# Side-chain swaps in a nanobody against ADP-ribose pyrophosphatase

The starting design is a 121-residue nanobody that sits across helices, strands and loops of an ADP-ribose pyrophosphatase from Bacillaceae. Every complex here is a computed model, and every binding outcome is predicted rather than measured.

Target sequence: MKRYKVAVAVMVINAEDEFLLVKSRRGWEFPGGFIEDEEAIKDAAIREVKEESGINIELMKFLGLEQDIERTTCVFLFKGRPVSGKLTSSYETEDVGYYPLDEVMNMISIEHFKERIFRCLNDEEIPSIITR

Starting binder: QVQLVESGGGSVQAGGSLRLSCAASGYTLINYMVAWFRQAPGKGDERVAVIIVKDGLTNYADSVKGRFTISQDNAKNTVYLQMNSLKPEDTALYYCASKEVKLLVPVPTNWGQGTQVTVSS

Here is the predicted structure of the unmutated complex.
Amino acid sequence: MKRYKVAVAVMVINAEDEFLLVKSRRGWEFPGGFIEDEEAIKDAAIREVKEESGINIELMKFLGLEQDIERTTCVFLFKGRPVSGKLTSSYETEDVGYYPLDEVMNMISIEHFKERIFRCLNDEEIPSIITR
Amino acid sequence: QVQLVESGGGSVQAGGSLRLSCAASGYTLINYMVAWFRQAPGKGDERVAVIIVKDGLTNYADSVKGRFTISQDNAKNTVYLQMNSLKPEDTALYYCASKEVKLLVPVPTNWGQGTQVTVSS
Repeated sequence: MKRYKVAVAVMVINAEDEFLLVKSRRGWEFPGGFIEDEEAIKDAAIREVKEESGINIELMKFLGLEQDIERTTCVFLFKGRPVSGKLTSSYETEDVGYYPLDEVMNMISIEHFKERIFRCLNDEEIPSIITR
Repeated sequence: QVQLVESGGGSVQAGGSLRLSCAASGYTLINYMVAWFRQAPGKGDERVAVIIVKDGLTNYADSVKGRFTISQDNAKNTVYLQMNSLKPEDTALYYCASKEVKLLVPVPTNWGQGTQVTVSS
């Protein structure tokens, strides 16, 4: 019996309507990662953004779940905003920055992550469950 | 004061094409996201296509990718949905919605009333 792994991802949006992205070996991504033992999901979301980007955030809204059947992973997706900290790359990230929506759509290499942007715009249809 | 009005619905045989129009009045769409939704009998609403008008950025539901194209004509303040290779399962009430592009704050949605599309086998 396979056990599902739990991850978080955060759509961090600043006052200029720019998205926080981090660069990993997979390319530019929204910040996130797996939860740790005995860690609350919301705490993991805040921790992952801080670890990967140096930014302290406030979570604003739960956007829904993304189920990856092949990888046996369930991702909890949040919208958040920066409250403090300075952009700092980490050991795991090659680069970090804020980018406007049109740049993000060209930078994101994992195509199905682009739908996350439209979920940030659509209050009437969230939270959503997406299965891949 | 503000309105979205759909047109272009109708009946067509499988494999056929239709073009839906979503025309705005009382405001301009340039700073808006416009989406097409459909509701088939006994099913929930599905967002089939969306465009961010200023940037021309689009996204499609997997069920319609490669068959439907969303586009805009800013001079006519209108967004279109070109529907090709239609299937019976595309039968639905199609309606458009517009929402100002703001990422952090909720904004009201302007809804159209819908236009019926019926695809016969």

Numbering is sequential along each chain, with no antibody scheme. In the binder's CDR2, V50, I52 and N59 gather around target F118, while L57 meets target M105. M33 of CDR1 rests on target L121. From CDR3, L103 and L104 reach the area around target I13, and K99 pairs with target E124. Framework R47 forms salt bridges with target E115 and E125.

Each step makes one or more swaps in the working design, the best binder so far, and is compared with it.

## Step 1: L103V

Binder L103 lies against target I13, D17, F19 and L121, with a backbone hydrogen bond to K79. Upon L103V, the complex is predicted to form far less readily.

No reliable pose emerges. Valine is shorter and branches next to the backbone, so it may fail to reach into this largely hydrophobic pocket. L103 stays.

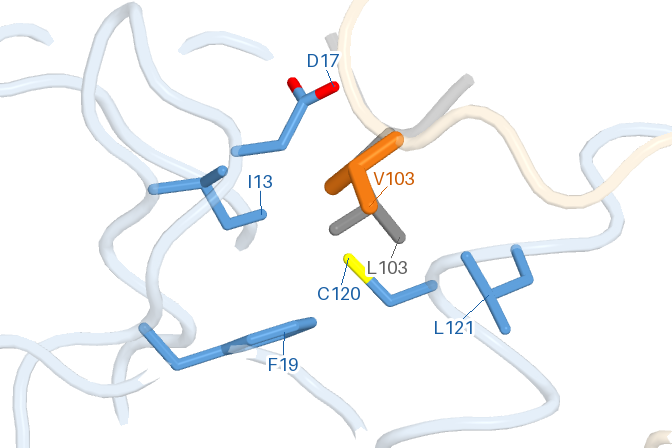
L103V among target I13, D17, F19, C120 and L121, with the old side chain gray, the new one orange and target residues blue. Dashes in these pictures mark polar contacts in a single prediction; the text counts only contacts that most of the models share.

## Step 2: M33W

In CDR1, M33 touches target L121. As far as predicted binding goes, M33W is strongly detrimental.

The variant has no convincing placement on the target. A rigid indole may be too bulky for the space that flexible methionine occupies. The swap is dropped.

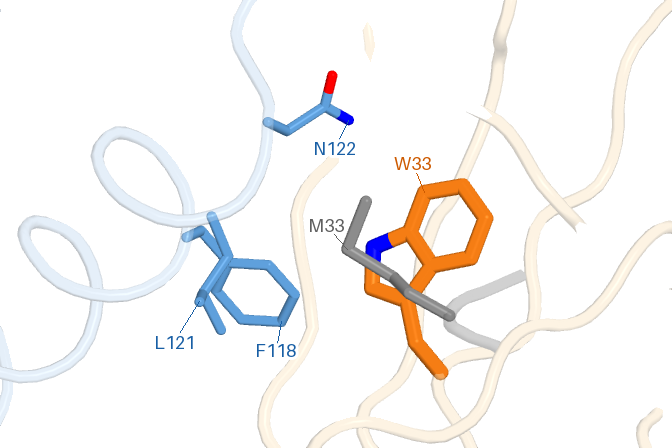
M33W beside target F118, L121 and N122.

## Step 3: L57F

L57 in CDR2 leans on target M105. The L57F swap leaves predicted affinity about the same.

Phenylalanine meets the same methionine, which suggests that one hydrophobic contact simply replaces another. The working design keeps L57.

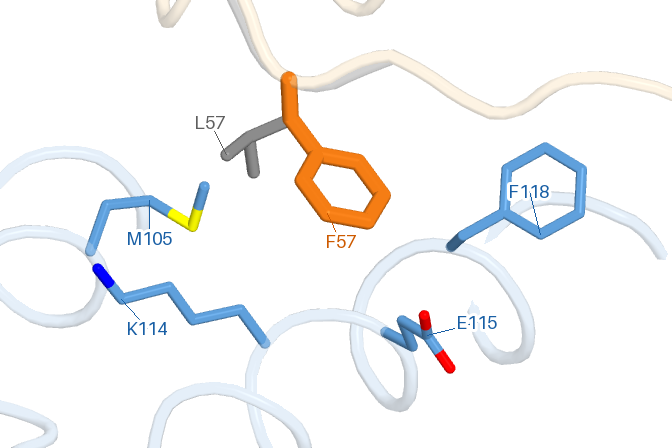
L57F near target M105, K114, E115 and F118, with the old binder laid onto the new pose.

## Step 4: I52E+L57I+L103I+L104R

In CDR2, I52 touches target L101 and F118, and L57 touches M105. In CDR3, L103 occupies its pocket and L104 meets target I13 and M60. Taken together, the four swaps send predicted binding sharply downward.

There is no dependable pose to inspect. New charges at hydrophobic contacts could be responsible, as could the altered branching of the isoleucines, but no swap is isolated. None carries forward.

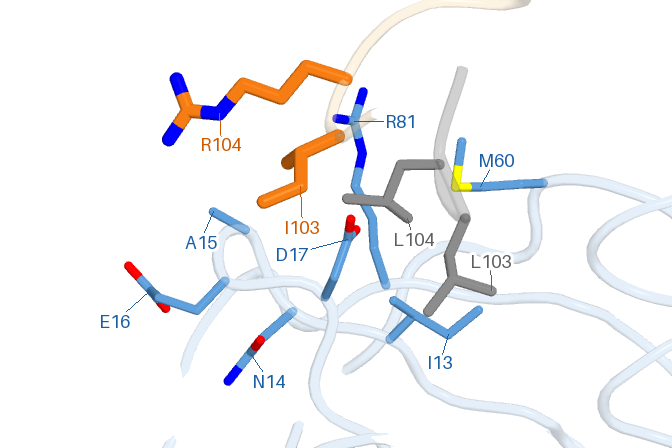
L104R and L103I laid onto the earlier design's pose, with target I13, N14, A15, E16, D17, M60 and R81.

## Step 5: V50L

V50 in CDR2 sits against target F118. The predicted effect of V50L on binding is strongly negative.

The binder's position becomes uncertain. Leucine's extra length may crowd a close fit around the target's aromatic ring. V50 stays.

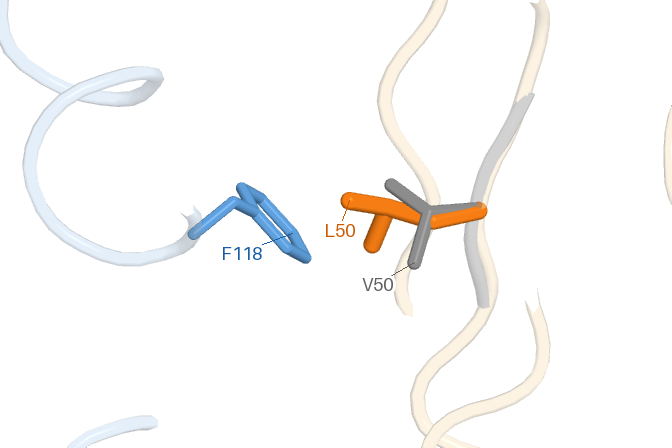
V50L laid onto the earlier design's pose, next to target F118.

## Step 6: L104S

L104 in CDR3 makes hydrophobic contact with target I13 and M60. Upon L104S, the complex is predicted to form more readily.

Serine touches target A15 and hydrogen-bonds to D17 through both backbone and side chain, while binder L103 gains contact with target C120. A small polar residue seems to suit this edge of the pocket and may let its neighbor settle further in. L104S enters the working design.

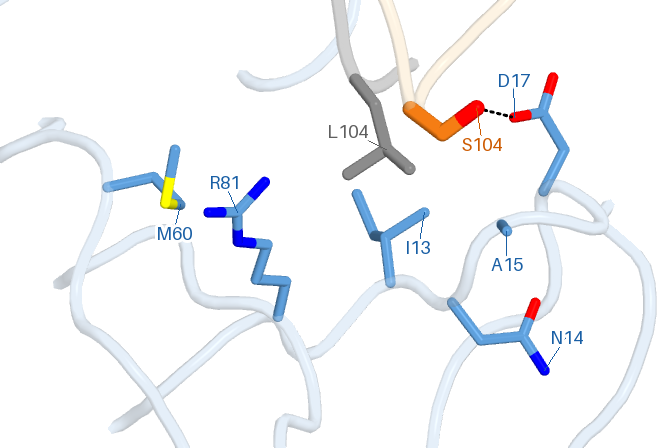
L104S with target I13, N14, A15, D17, M60 and R81.

## Step 7: L57Y

Binder L57 still rests on target M105. For binding to the target, L57Y is predicted to be highly detrimental.

Tyrosine lies against target K114 and F118 instead, and binder L103 loses target C120. Since phenylalanine is tolerated in the starting design, the added hydroxyl may be what forces a less favorable arrangement. L57 stays.

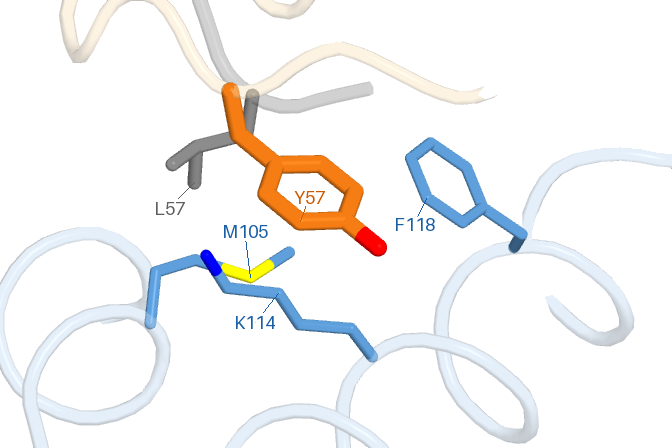
L57Y with target M105, K114 and F118.

## Step 8: D55Y

D55 in CDR2 only grazes target D102, another negative side chain. The D55Y swap boosts predicted affinity.

Tyrosine spreads over target L101, D102 and M105 and hydrogen-bonds to the D102 backbone. Binder L57 gains target K114, while binder R47 loses packing against E125. The gain plausibly comes from covering more of the helix and removing a charge repulsion. D55Y joins L104S in the working design.

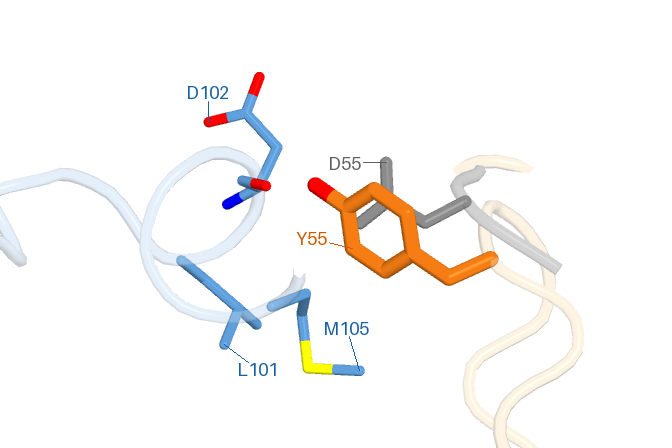
D55Y beside target L101, D102 and M105.

## Step 9: M33E

Binder M33 offers a nonpolar contact to target L121. With M33E, the predicted direction of binding is steeply downward.

Glutamate hydrogen-bonds to target N122 instead. Salt bridges appear from binder R47 to target E124 and binder K54 to target D102, but binder L57 loses F118 and binder S104 loses A15. In this background, the charge may shift the binder at the expense of packing. The swap is set aside.

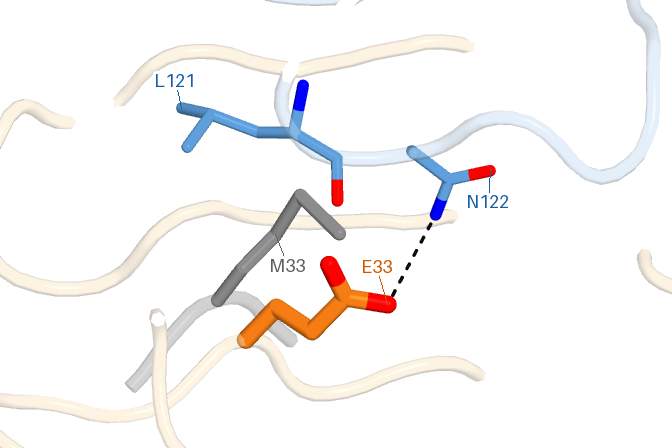
M33E near target L121 and N122.

## Step 10: Y55F

Binder Y55 covers target L101, D102 and M105 and hydrogen-bonds to the D102 backbone. The computed effect of Y55F on binding is roughly neutral.

Phenylalanine keeps the packing without the hydrogen bond, suggesting that the ring does most of the work. The working design retains Y55.

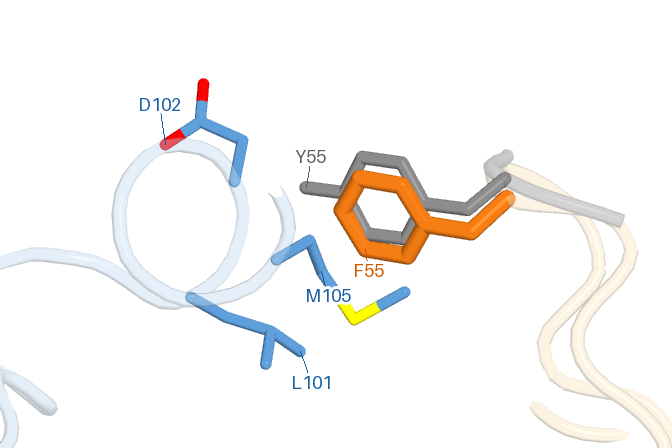
Y55F with target L101, D102 and M105.

## Step 11: I52L

In the working design, I52 of CDR2 touches target F118 and L121. Upon I52L, the complex is expected to form much less readily.

Leucine keeps F118 but loses L121, and binder Y55 slips off target L101 and D102. New contacts, including binder M33 with target F118, apparently do not compensate. Moving the side-chain branch may unsettle CDR2 in this setting. I52 stays.

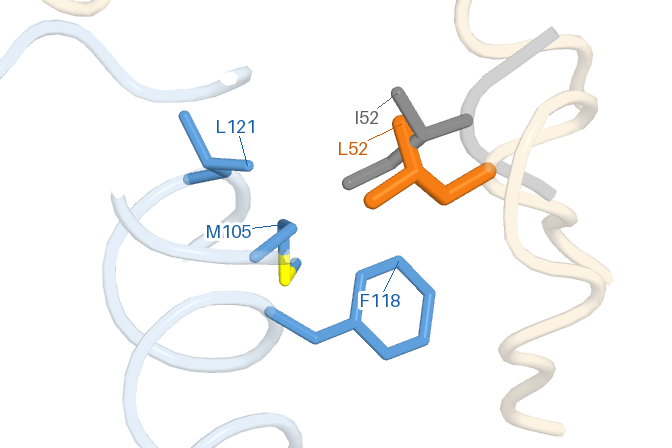
I52L among target M105, F118 and L121.

## Step 12: I52P

Proline replaces the same binder isoleucine, which spans target F118 and L121. As far as modeled binding goes, I52P is severely detrimental.

Proline reaches only F118. Binder V50 and N59 both lose that ring, and binder Y55 trades packing on target D102 for a hydrogen bond. Proline's short reach and constrained backbone probably distort the surrounding fit. The swap is dropped.

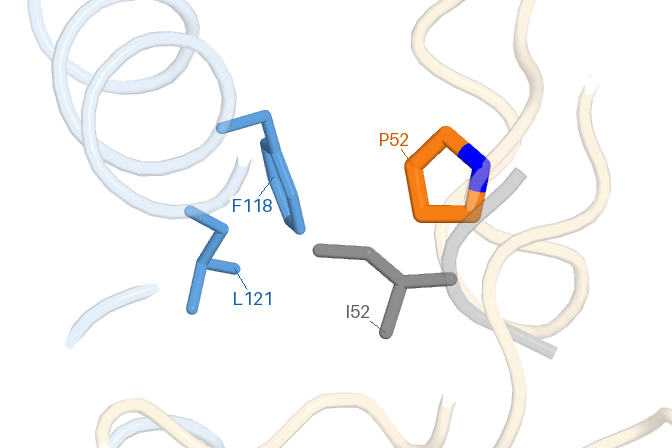
I52P beside target F118 and L121.

## Step 13: M33E+I52L+K99R+L103F

Binder M33 touches target L121, I52 meets F118 and L121, and K99 now forms a salt bridge with target D123. Binder L103 sits among target I13, D17, F19, C120 and L121. The combined swaps raise predicted affinity.

F103 keeps leucine's contacts, including backbone hydrogen bonds to target D17 and K79, and also reaches target L101 and I117. R99 hydrogen-bonds to the backbone of target L121, L52 rests on F118, and E33 merely brushes F118 and L121.

M33E and I52L are each unfavorable alone, so L103F, K99R or both probably offset or alter their effects. A fuller pocket is a plausible explanation, but no variant isolates it. All four swaps enter the working design.

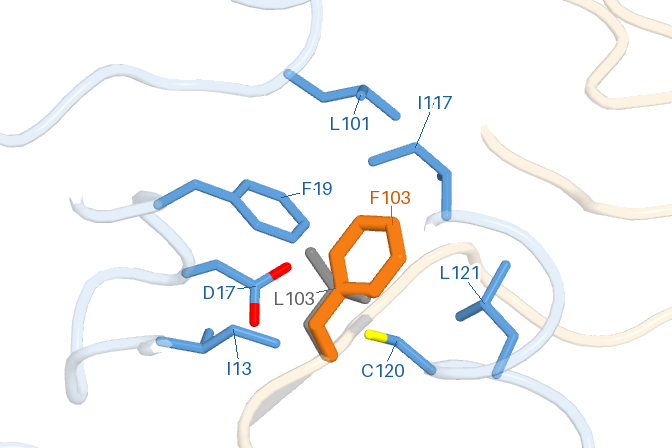
L103F among target I13, D17, F19, L101, I117, C120 and L121.

## Step 14: E100K

E100 in CDR3 has no lasting contact with the target. With its charge reversed by E100K, predicted binding moves sharply downward.

Lysine finds no steady partner either. Binder R99 loses its hydrogen bond to target L121, F103 loses I117, and L57 loses K114, although binder N59 and K102 gain contacts. An indirect change in loop shape is possible, but direct contacts do not explain the result. E100 stays.

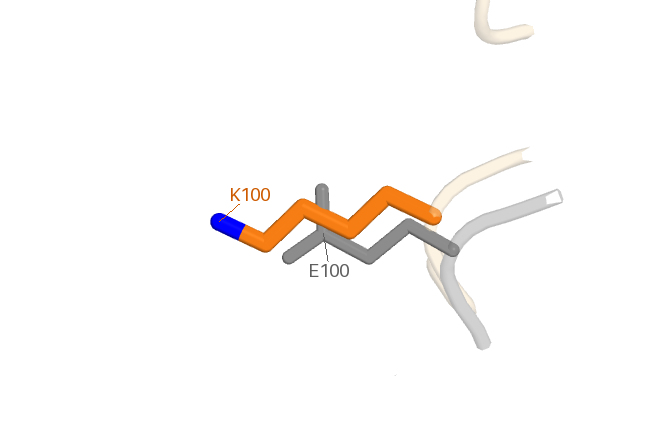
E100K, with no target residue close enough to be drawn.

## Step 15: Y55L

The ring of binder Y55 lies across target L101, D102 and M105. The effect of Y55L on predicted binding is strongly negative.

No trustworthy pose results. Given that phenylalanine substitutes well, this patch seems to need a broad, flat ring more than hydrophobicity alone. Y55 is retained.

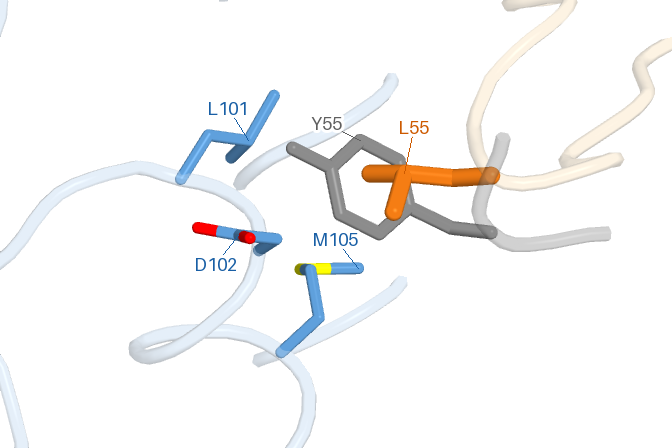
Y55L near target L101, D102 and M105.

## Step 16: V105T

Binder V105, in CDR3, makes no persistent target contact. Upon V105T, the complex is predicted to form more readily.

Threonine has no regular target partner either. Elsewhere, binder L57 gains target I110, binder T58 makes a backbone hydrogen bond to target K114, and binder R47 loses packing against E125. A polar group of similar size may adjust how the loop sits, though the contacts leave the cause unclear. V105T is kept.

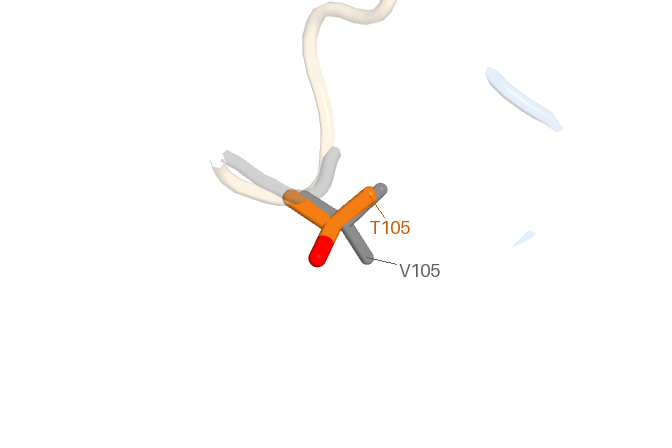
V105T, with no target residue near enough to be shown.

## The resulting design: M33E+I52L+D55Y+K99R+L103F+L104S+V105T

The working design after step 16 is the best overall. It is predicted to bind far better than the start, and its interface is modeled with confidence.

Final binder: QVQLVESGGGSVQAGGSLRLSCAASGYTLINYEVAWFRQAPGKGDERVAVILVKYGLTNYADSVKGRFTISQDNAKNTVYLQMNSLKPEDTALYYCASREVKFSTPVPTNWGQGTQVTVSS

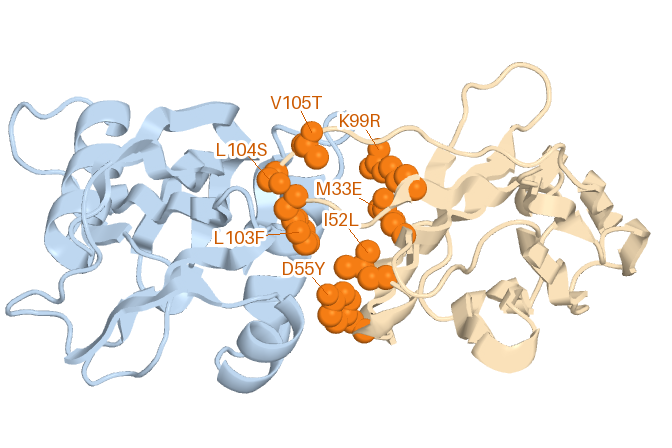
The whole final complex, with the target pale blue, the binder pale orange and side chains that differ from the start as orange spheres.

## What this target wants from a binder

The predictions favor a large hydrophobic residue at binder position 103, in the pocket lined by target I13, F19, C120 and L121. Leucine serves, and phenylalanine reaches further in the best combination. Next to it, they favor a small hydrogen-bonding serine at 104, facing target D17, and threonine over valine at 105.

In CDR2, they favor an aromatic ring at 55 over target L101, D102 and M105, and closely fitted aliphatic residues at 50, 52 and 57 around target F118. Polar links complete the modeled interface: binder R47 to target E125, T58 to K114, and R99 to the L121 backbone.

The predictions disfavor valine at binder position 103, tryptophan at 33, leucine at 50 or 55, proline at 52, tyrosine at 57 and lysine at 100. M33E and I52L are favored only as part of the combination with K99R and L103F, so a swap's value depends on the side chains that accompany it.